Designing a minibinder for an Entotheonella ArsR-type protein

A site that mixes oily side chains with polar groups and exposed backbone poses a chemical problem: a binder must cover the hydrophobic surface without stranding polar atoms away from water. Here that site belongs to an HTH arsR-type domain-containing protein from Entotheonella, and the binder is a helical protein of 94 residues. All structures and binding outcomes below are computed, not measured.

Target sequence: MKPIVDLIETETLPRYSDAFKALGHPARLQIFFFLVTKGAEGGNVSEIKAHVGIPDSTLSHHLETLRHAQLLHSDKQQQWIYYRVNVEMTNDLVRLLTACC

Starting binder: MSELMEALKEIVEKFPEEYRESYLKFLEEMSKALEEEGVDPDEAKGELIGAVAVGAYAFTDVLAEGLSPEEREKSRKVAQEIVKELVKLLEEDS

The two are predicted to dock like this:
């Protein structure tokens, strides 16, 4: 069993550090967990804004931060952008946190 | 940092029993690694809180399989309470 320090330094923390940083912000944490409740369908920007109640320009920036960190996927459907949780990435993070020791 | 770690340890006590020791050890090693790398304290705080937030996600769908609708709702409420606590820690100035 590898020590958690080796996983953090060599394989996992550099790869996943952006994800932890992205979730370590009040608005982004609220956005992420709202989208968890939406499941595979996800939510469009209007639904997310209604839930978290922040300005459009700030919301757009947070969504891109979460997407860049690979915590969200986005899909364009006609004139709407939908965001949904990247379940594969999130499950990998859970494995990291529960495989320690 | 030690006050943050004590608050996070209290939150981890809400996790399923089989994961508590794992999570606590991970947080200790992560905190140590962040200090050794000279990561800015505010950034390290966000990363540690983000790691605990992943645990709250695990209560909502990944670890909630096989639960009745009532048990699933209770698990979801625990996750919501954890998220509220984490938001408070992130907003310690307000």
């Amino acid at each position: 069993m590898k020590p958690i320090v080796d996983l953090i330094e060599t394989e996992t923390l550099p790869r996943y550090s952006d994800a932890f940083k992205a979730l370590g912000h009040p608005a982004r944490l609220q956005i992420f967990f709202f989208l968890v409740t939406k499941g595979a369908e996800g939510g469009n920007v209007s639904e997310i804004k209604a839930h978290v109640g922040i300005p459009d320009s700030t919301l757009s920036h947070h969504l891109e931060t979460l997407r860049h960190a690979q915590l969200l996927h986005s899909d364009k459907q006609q004139q709407w952008i939908y965001y949904r949780v990247n379940v594969e990435m999130t499950n990998d993070l859970v494995r990291l946190l529960t495989a320690c020791c | 940092m030690s006050e943050l770690m004590e608050a996070l340890k209290e939150i981890v006590e809400k996790f399923p029993e089989e994961y508590r020791e794992s999570y606590l050890k991970f947080l200790e090693e992560m905190s140590k690694a962040l200090e050794e790398e000279g990561v800015d304290p505010d950034e390290a705080k966000g990363e540690l809180i983000g790691a605990v937030a992943v645990g709250a996600y695990a209560f909502t769908d990944v670890l909630a399989e096989g639960l009745s609708p009532e048990e699933r709702e209770k698990s979801r409420k625990v996750a919501q309470e954890i998220v509220k606590e984490l938001v408070k820690l992130l907003e310690e100035d307000s």

Every substitution is in the binder. Each mutant is made from, and compared with, the parent sequence, meaning the best design so far.

Q: Does glutamate 47 to glycine leave predicted binding increased, decreased or unchanged?

A: Greatly decreased. Glu47, on the binder's third helix, hydrogen-bonds to target Ser17 and lies against target Lys21. Glycine loses both contacts, only grazes target Phe20, and may also loosen the helix.

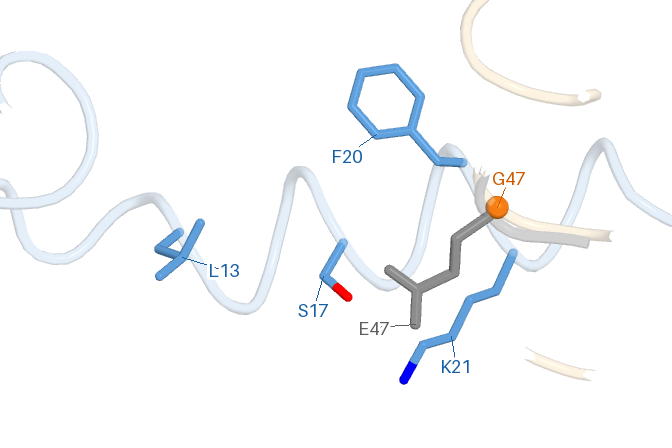
Glutamate 47 (gray) to glycine (orange), with target Ser17, Phe20 and Lys21 in blue. In every panel, a dashed line is a polar contact in that particular model; the discussion ignores those that don't recur across predictions.

Q: Is the glycine 50 to isoleucine mutant predicted to bind more strongly?

A: No, it is predicted to bind far more weakly. Gly50, also on the third helix, just reaches target Phe20, Leu23 and Gly24. With isoleucine the binder cannot be reliably placed, suggesting there is no room for a branched side chain.

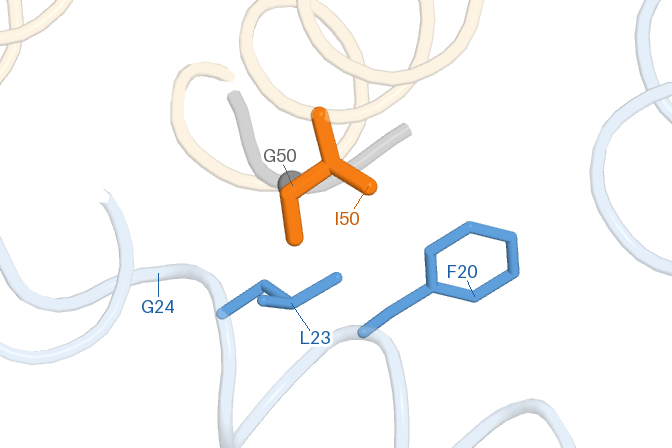
Glycine 50 to isoleucine, beside target Phe20, Leu23 and Gly24.

Q: Glycine 50 to tryptophan: keep or toss?

A: Toss; predicted binding worsens sharply. Again no dependable complex emerges. Glycine probably lets the helix approach the target more closely than either bulky residue allows.

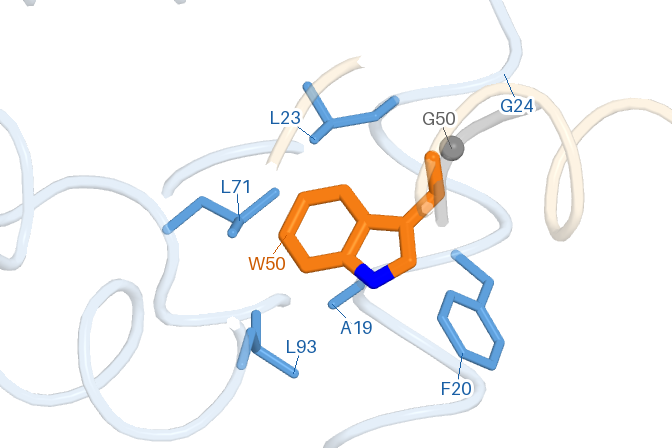
Glycine 50 to tryptophan, with target Phe20, Leu23, Gly24 and Leu93.

Q: How does lysine 25 to isoleucine plus alanine 53 to methionine stack up against the parent sequence?

A: Far behind in predicted binding. Lys25, on the binder's second helix, rests against target Cys101, while binder Ala53 brushes target Leu29 and Phe33. The mutant's placement is uncertain, and neither substitution can be blamed alone.

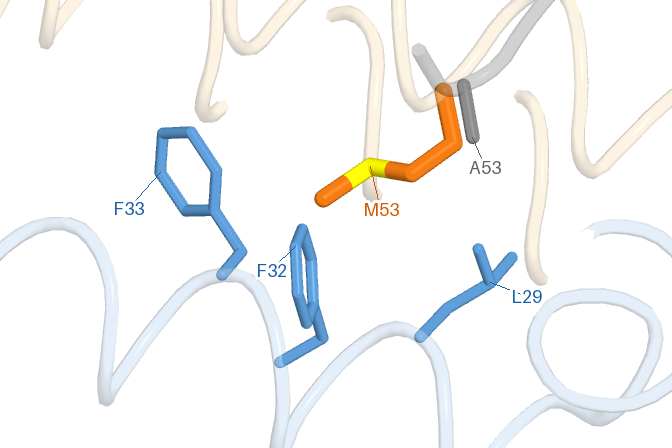
Alanine 53 to methionine, near target Leu29, Phe32 and Phe33.

Q: Is predicted binding increased, decreased or unchanged by alanine 58 to valine?

A: Increased, so valine joins the parent sequence. Both residues meet target Val94 from the third helix, and the larger one may fill that hydrophobic contact better. Elsewhere, binder Val87 gains contact with target Gln30, while binder Glu43 loses its salt bridge to target Lys21.

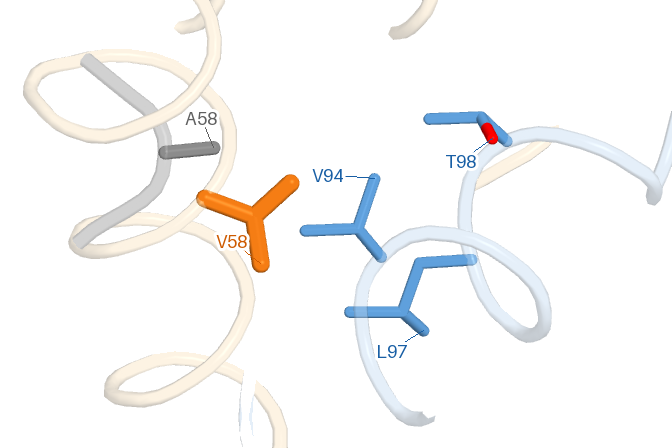
Alanine 58 to valine, with target Val94, Leu97 and Thr98.

Q: Is leucine 90 to asparagine expected to strengthen binding?

A: No, much weaker binding is expected. Leu90, on the binder's fourth helix, covers target Gly24, His25 and Pro26. Asparagine keeps the latter two and hydrogen-bonds to the Gly24 backbone, apparently a poor trade for hydrophobic cover. Binder Val87 also leaves target Gln30.

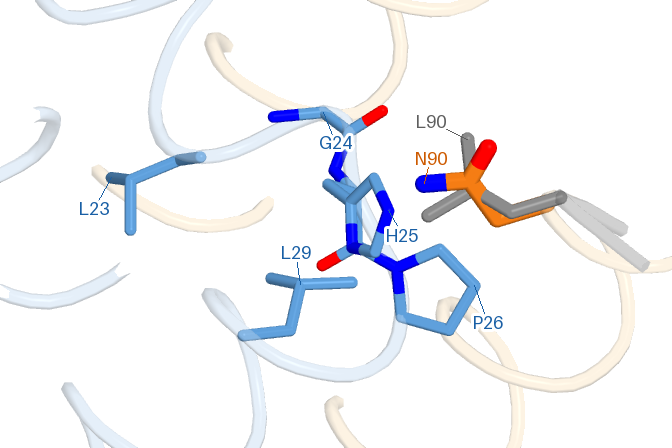
Leucine 90 to asparagine, beside target Gly24, His25 and Pro26.

Q: Alanine 33 to serine with alanine 51 to lysine: keep or toss?

A: Toss; modelled binding is far worse. Binder position 33 loses a faint contact with target Ile8. Lys51 keeps alanine's contact with target Phe20 and reaches target Leu97, but the binder shifts. A charge among these oily residues may be costly, though it is not tested alone.

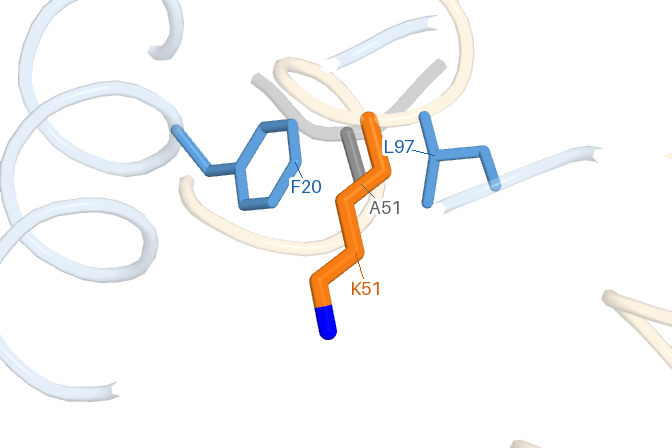
Alanine 51 to lysine, with target Phe20 and Leu97.

Q: How does serine 22 to valine compare with the parent sequence?

A: Its predicted binding falls far behind. Ser22, on the binder's second helix, skims target Cys100, whereas valine settles against target Thr98. Binder Phe26 gains target Cys100, but binder Glu47 loses its hydrogen bond to target Ser17. A small polar group may suit this spot better.

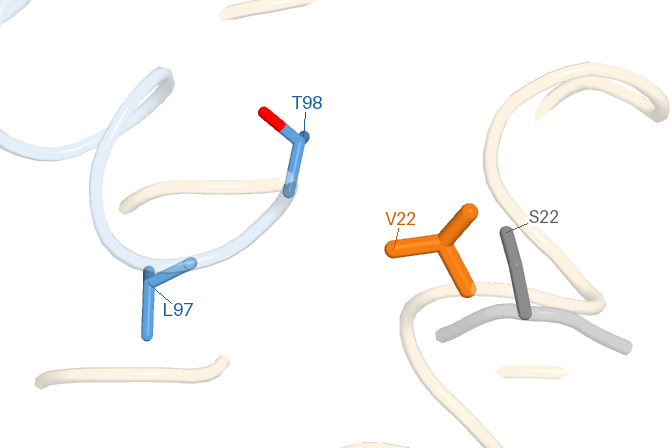
Serine 22 to valine near target Leu97 and Thr98, with the old binder overlaid on the new pose.

Q: Does alanine 53 to leucine increase predicted binding, decrease it or leave it unchanged?

A: It decreases it greatly. Binder Ala53 now sits against target Leu29, and leucine yields no trustworthy arrangement. Crowding is the likely cause, consistent with the earlier mutant carrying methionine here.

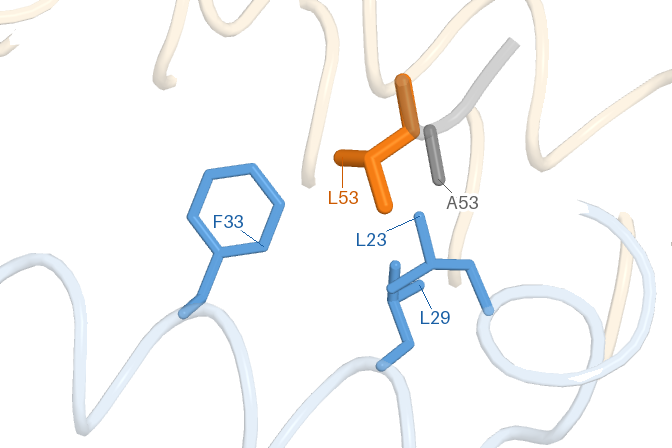
Alanine 53 to leucine, near target Leu23, Leu29 and Phe33.

Q: Is the serine 22 to aspartate mutant predicted to bind more strongly?

A: No, the prediction is weaker binding. Aspartate keeps serine's glancing contact with target Cys100 and adds one with target Cys101. These contacts do not explain the loss.

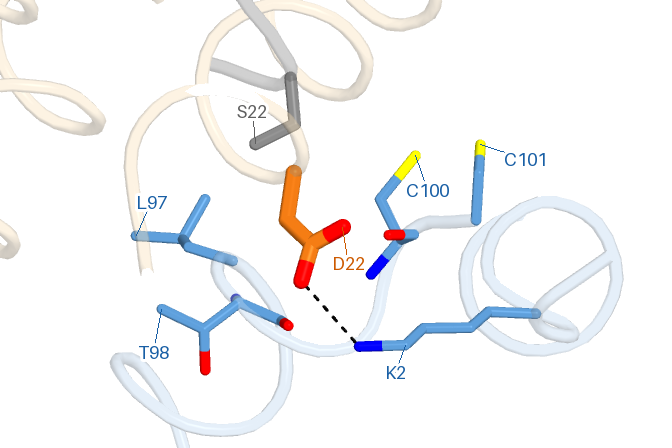
Serine 22 to aspartate, with target Thr98, Cys100 and Cys101.

Q: Glycine 55 to leucine with leucine 90 to methionine: keep or toss?

A: Toss; computed binding drops steeply. Binder position 55 has no lasting target contact either way. Methionine keeps leucine's partners and adds target Leu29. Other hydrophobic contacts appear, though binder Glu91 leaves target Pro26. The contacts offer no clear cause.

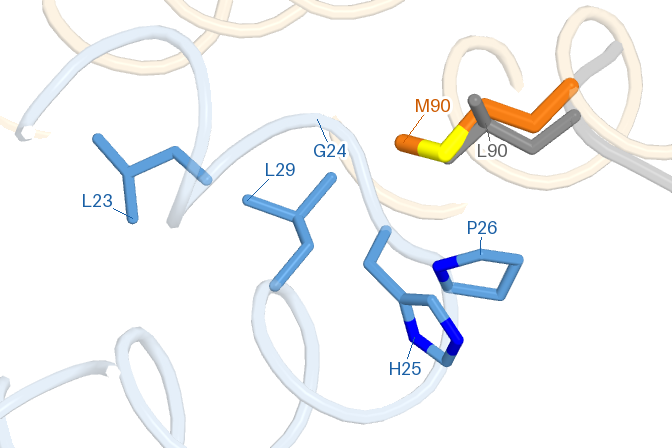
Leucine 90 to methionine, beside target Gly24, His25, Pro26 and Leu29.

Q: Where does glutamate 29 to tryptophan plus glycine 46 to leucine stand against the parent sequence?

A: Far behind it, as modelled. Binder position 29 trades a marginal contact with target Ile4 for one with target Cys101. Binder Gly46 skirts target Phe20 and Gly24, whereas leucine presses on Gly24. The extra bulk seems to add little useful contact, but the two effects cannot be separated.

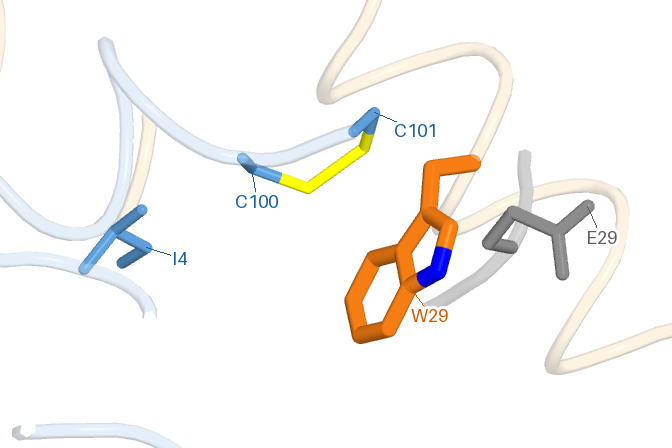
Glutamate 29 to tryptophan, with target Ile4, Cys100 and Cys101.

Q: With glutamate 47 to lysine and alanine 56 to leucine, is predicted binding increased, decreased or unchanged?

A: Sharply decreased. In the parent sequence, Glu47 engages target Ser17 and Lys21, and Ala56 nestles against target Phe33. The mutant has no reliable bound position, and either substitution could be responsible.

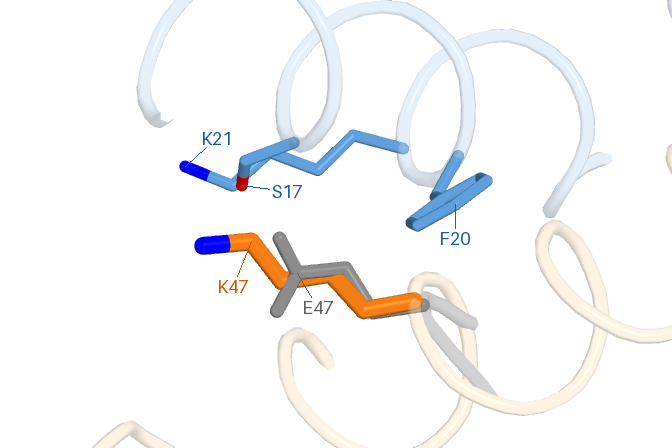
Glutamate 47 to lysine near target Ser17, Phe20 and Lys21, with the mutant overlaid on the earlier pose.

Q: Is tyrosine 57 to arginine expected to tighten binding?

A: No, it is expected to weaken it. Tyr57, on the binder's third helix, lies across target Phe33, Val36 and Thr90. Arginine exchanges Val36 for target Phe32 and hydrogen-bonds to target Thr90 and Asn91. Even with polar gains elsewhere, a ring seems better suited to this largely hydrophobic patch.

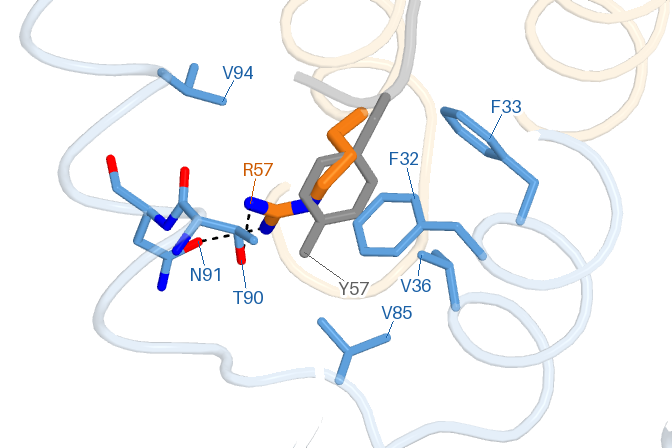
Tyrosine 57 to arginine, among target Phe32, Phe33, Val36, Thr90 and Asn91.

Q: Tyrosine 23 to isoleucine: keep or toss?

A: Keep; predicted binding improves, and isoleucine enters the parent sequence. It touches target Leu97 less than tyrosine does, but binder Ser22 gains a hydrogen bond to the backbone of target Thr98. Binder Phe26 and Tyr57 also pick up target Leu96 and Val94, respectively. The smaller residue may let its neighbours seat better.

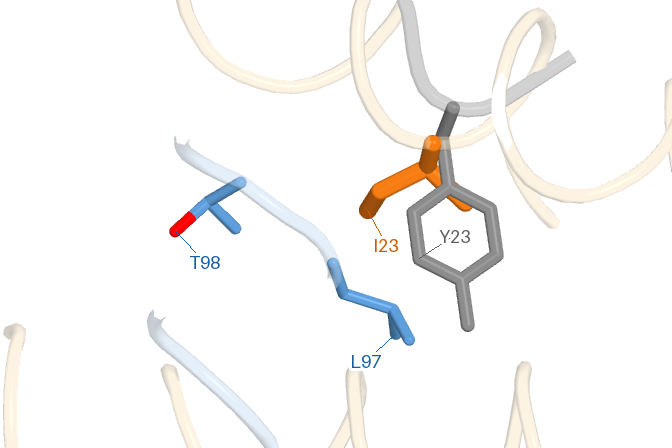
Tyrosine 23 to isoleucine, beside target Leu97 and Thr98.

Q: How does tyrosine 19 to threonine plus glutamate 47 to lysine stack up against the parent sequence?

A: Ahead in predicted binding, so both are carried forward. Binder position 19 still meets target Thr98, and Lys47 preserves glutamate's contacts with target Ser17 and Lys21. Binder Ser22 adds a hydrogen bond to the backbone of target Leu97, and binder Glu43 gains contact with target Lys21. Neither substitution earns sole credit, but tolerance of lysine suggests that Leu56 was the problem in the earlier pairing.

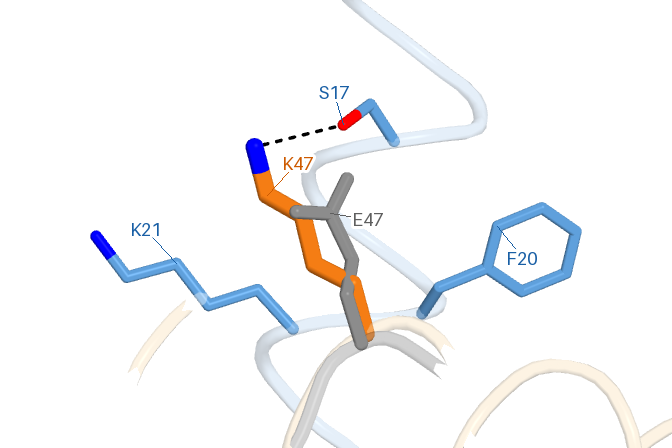
Glutamate 47 to lysine, with target Ser17, Phe20 and Lys21.

Q: Do proline 41 to glutamate and glycine 46 to serine leave predicted binding increased, decreased or unchanged?

A: About unchanged, and the parent sequence stays. Neither residue at binder position 41 engages the target steadily. Ser46 turns glycine's light touch on target Gly24 into closer contact and a backbone hydrogen bond, which may merely repay the cost of displacing water.

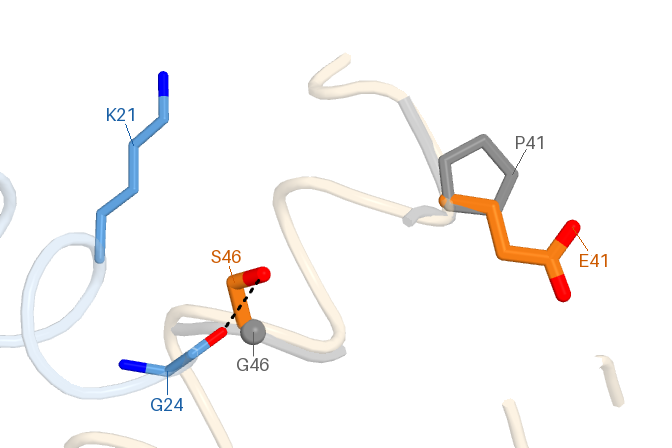
Glycine 46 to serine and proline 41 to glutamate, with target Lys21 and Gly24.

The best design, predicted to bind far better than the start, combines tyrosine 19 to threonine, tyrosine 23 to isoleucine, glutamate 47 to lysine and alanine 58 to valine.

Final binder: MSELMEALKEIVEKFPEETRESILKFLEEMSKALEEEGVDPDEAKGKLIGAVAVGAYVFTDVLAEGLSPEEREKSRKVAQEIVKELVKLLEEDS

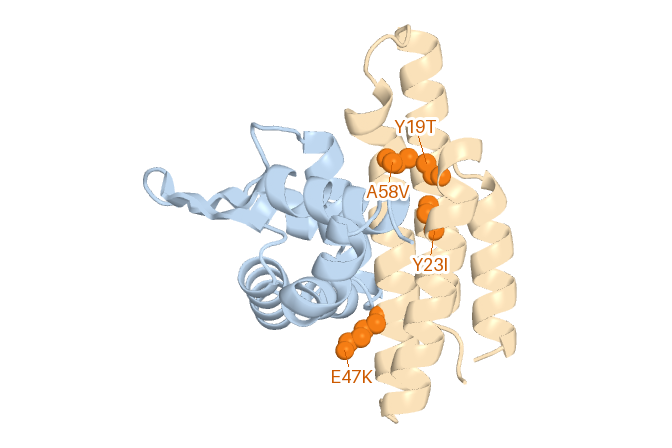
The final complex, with the target pale blue, the binder pale orange and side chains that differ from the start as orange spheres.

Against this target, the predictions favor a closely fitted hydrophobic centre. Binder Phe26, Met30, Ala51 and Val54 gather around target Phe20, while binder Ile23, Phe26 and Val54 cover target Leu97. Binder Val83 and Leu86 cover target Leu29. Among the residues tried, the binder does best with isoleucine at 23, tyrosine at 57, valine at 58 and leucine at 90.

Around that centre, they favor serine at binder position 22, where it can hydrogen-bond to the target backbone, and a long polar side chain at 47 that reaches target Ser17 and Lys21, apparently with either charge. They disfavor bulk at binder Gly50 and Ala53, and possibly at Ala51 and Ala56, which change only in paired substitutions. They also disfavor giving up the hydrophobic cover of binder Tyr57 or Leu90 in exchange for new hydrogen bonds.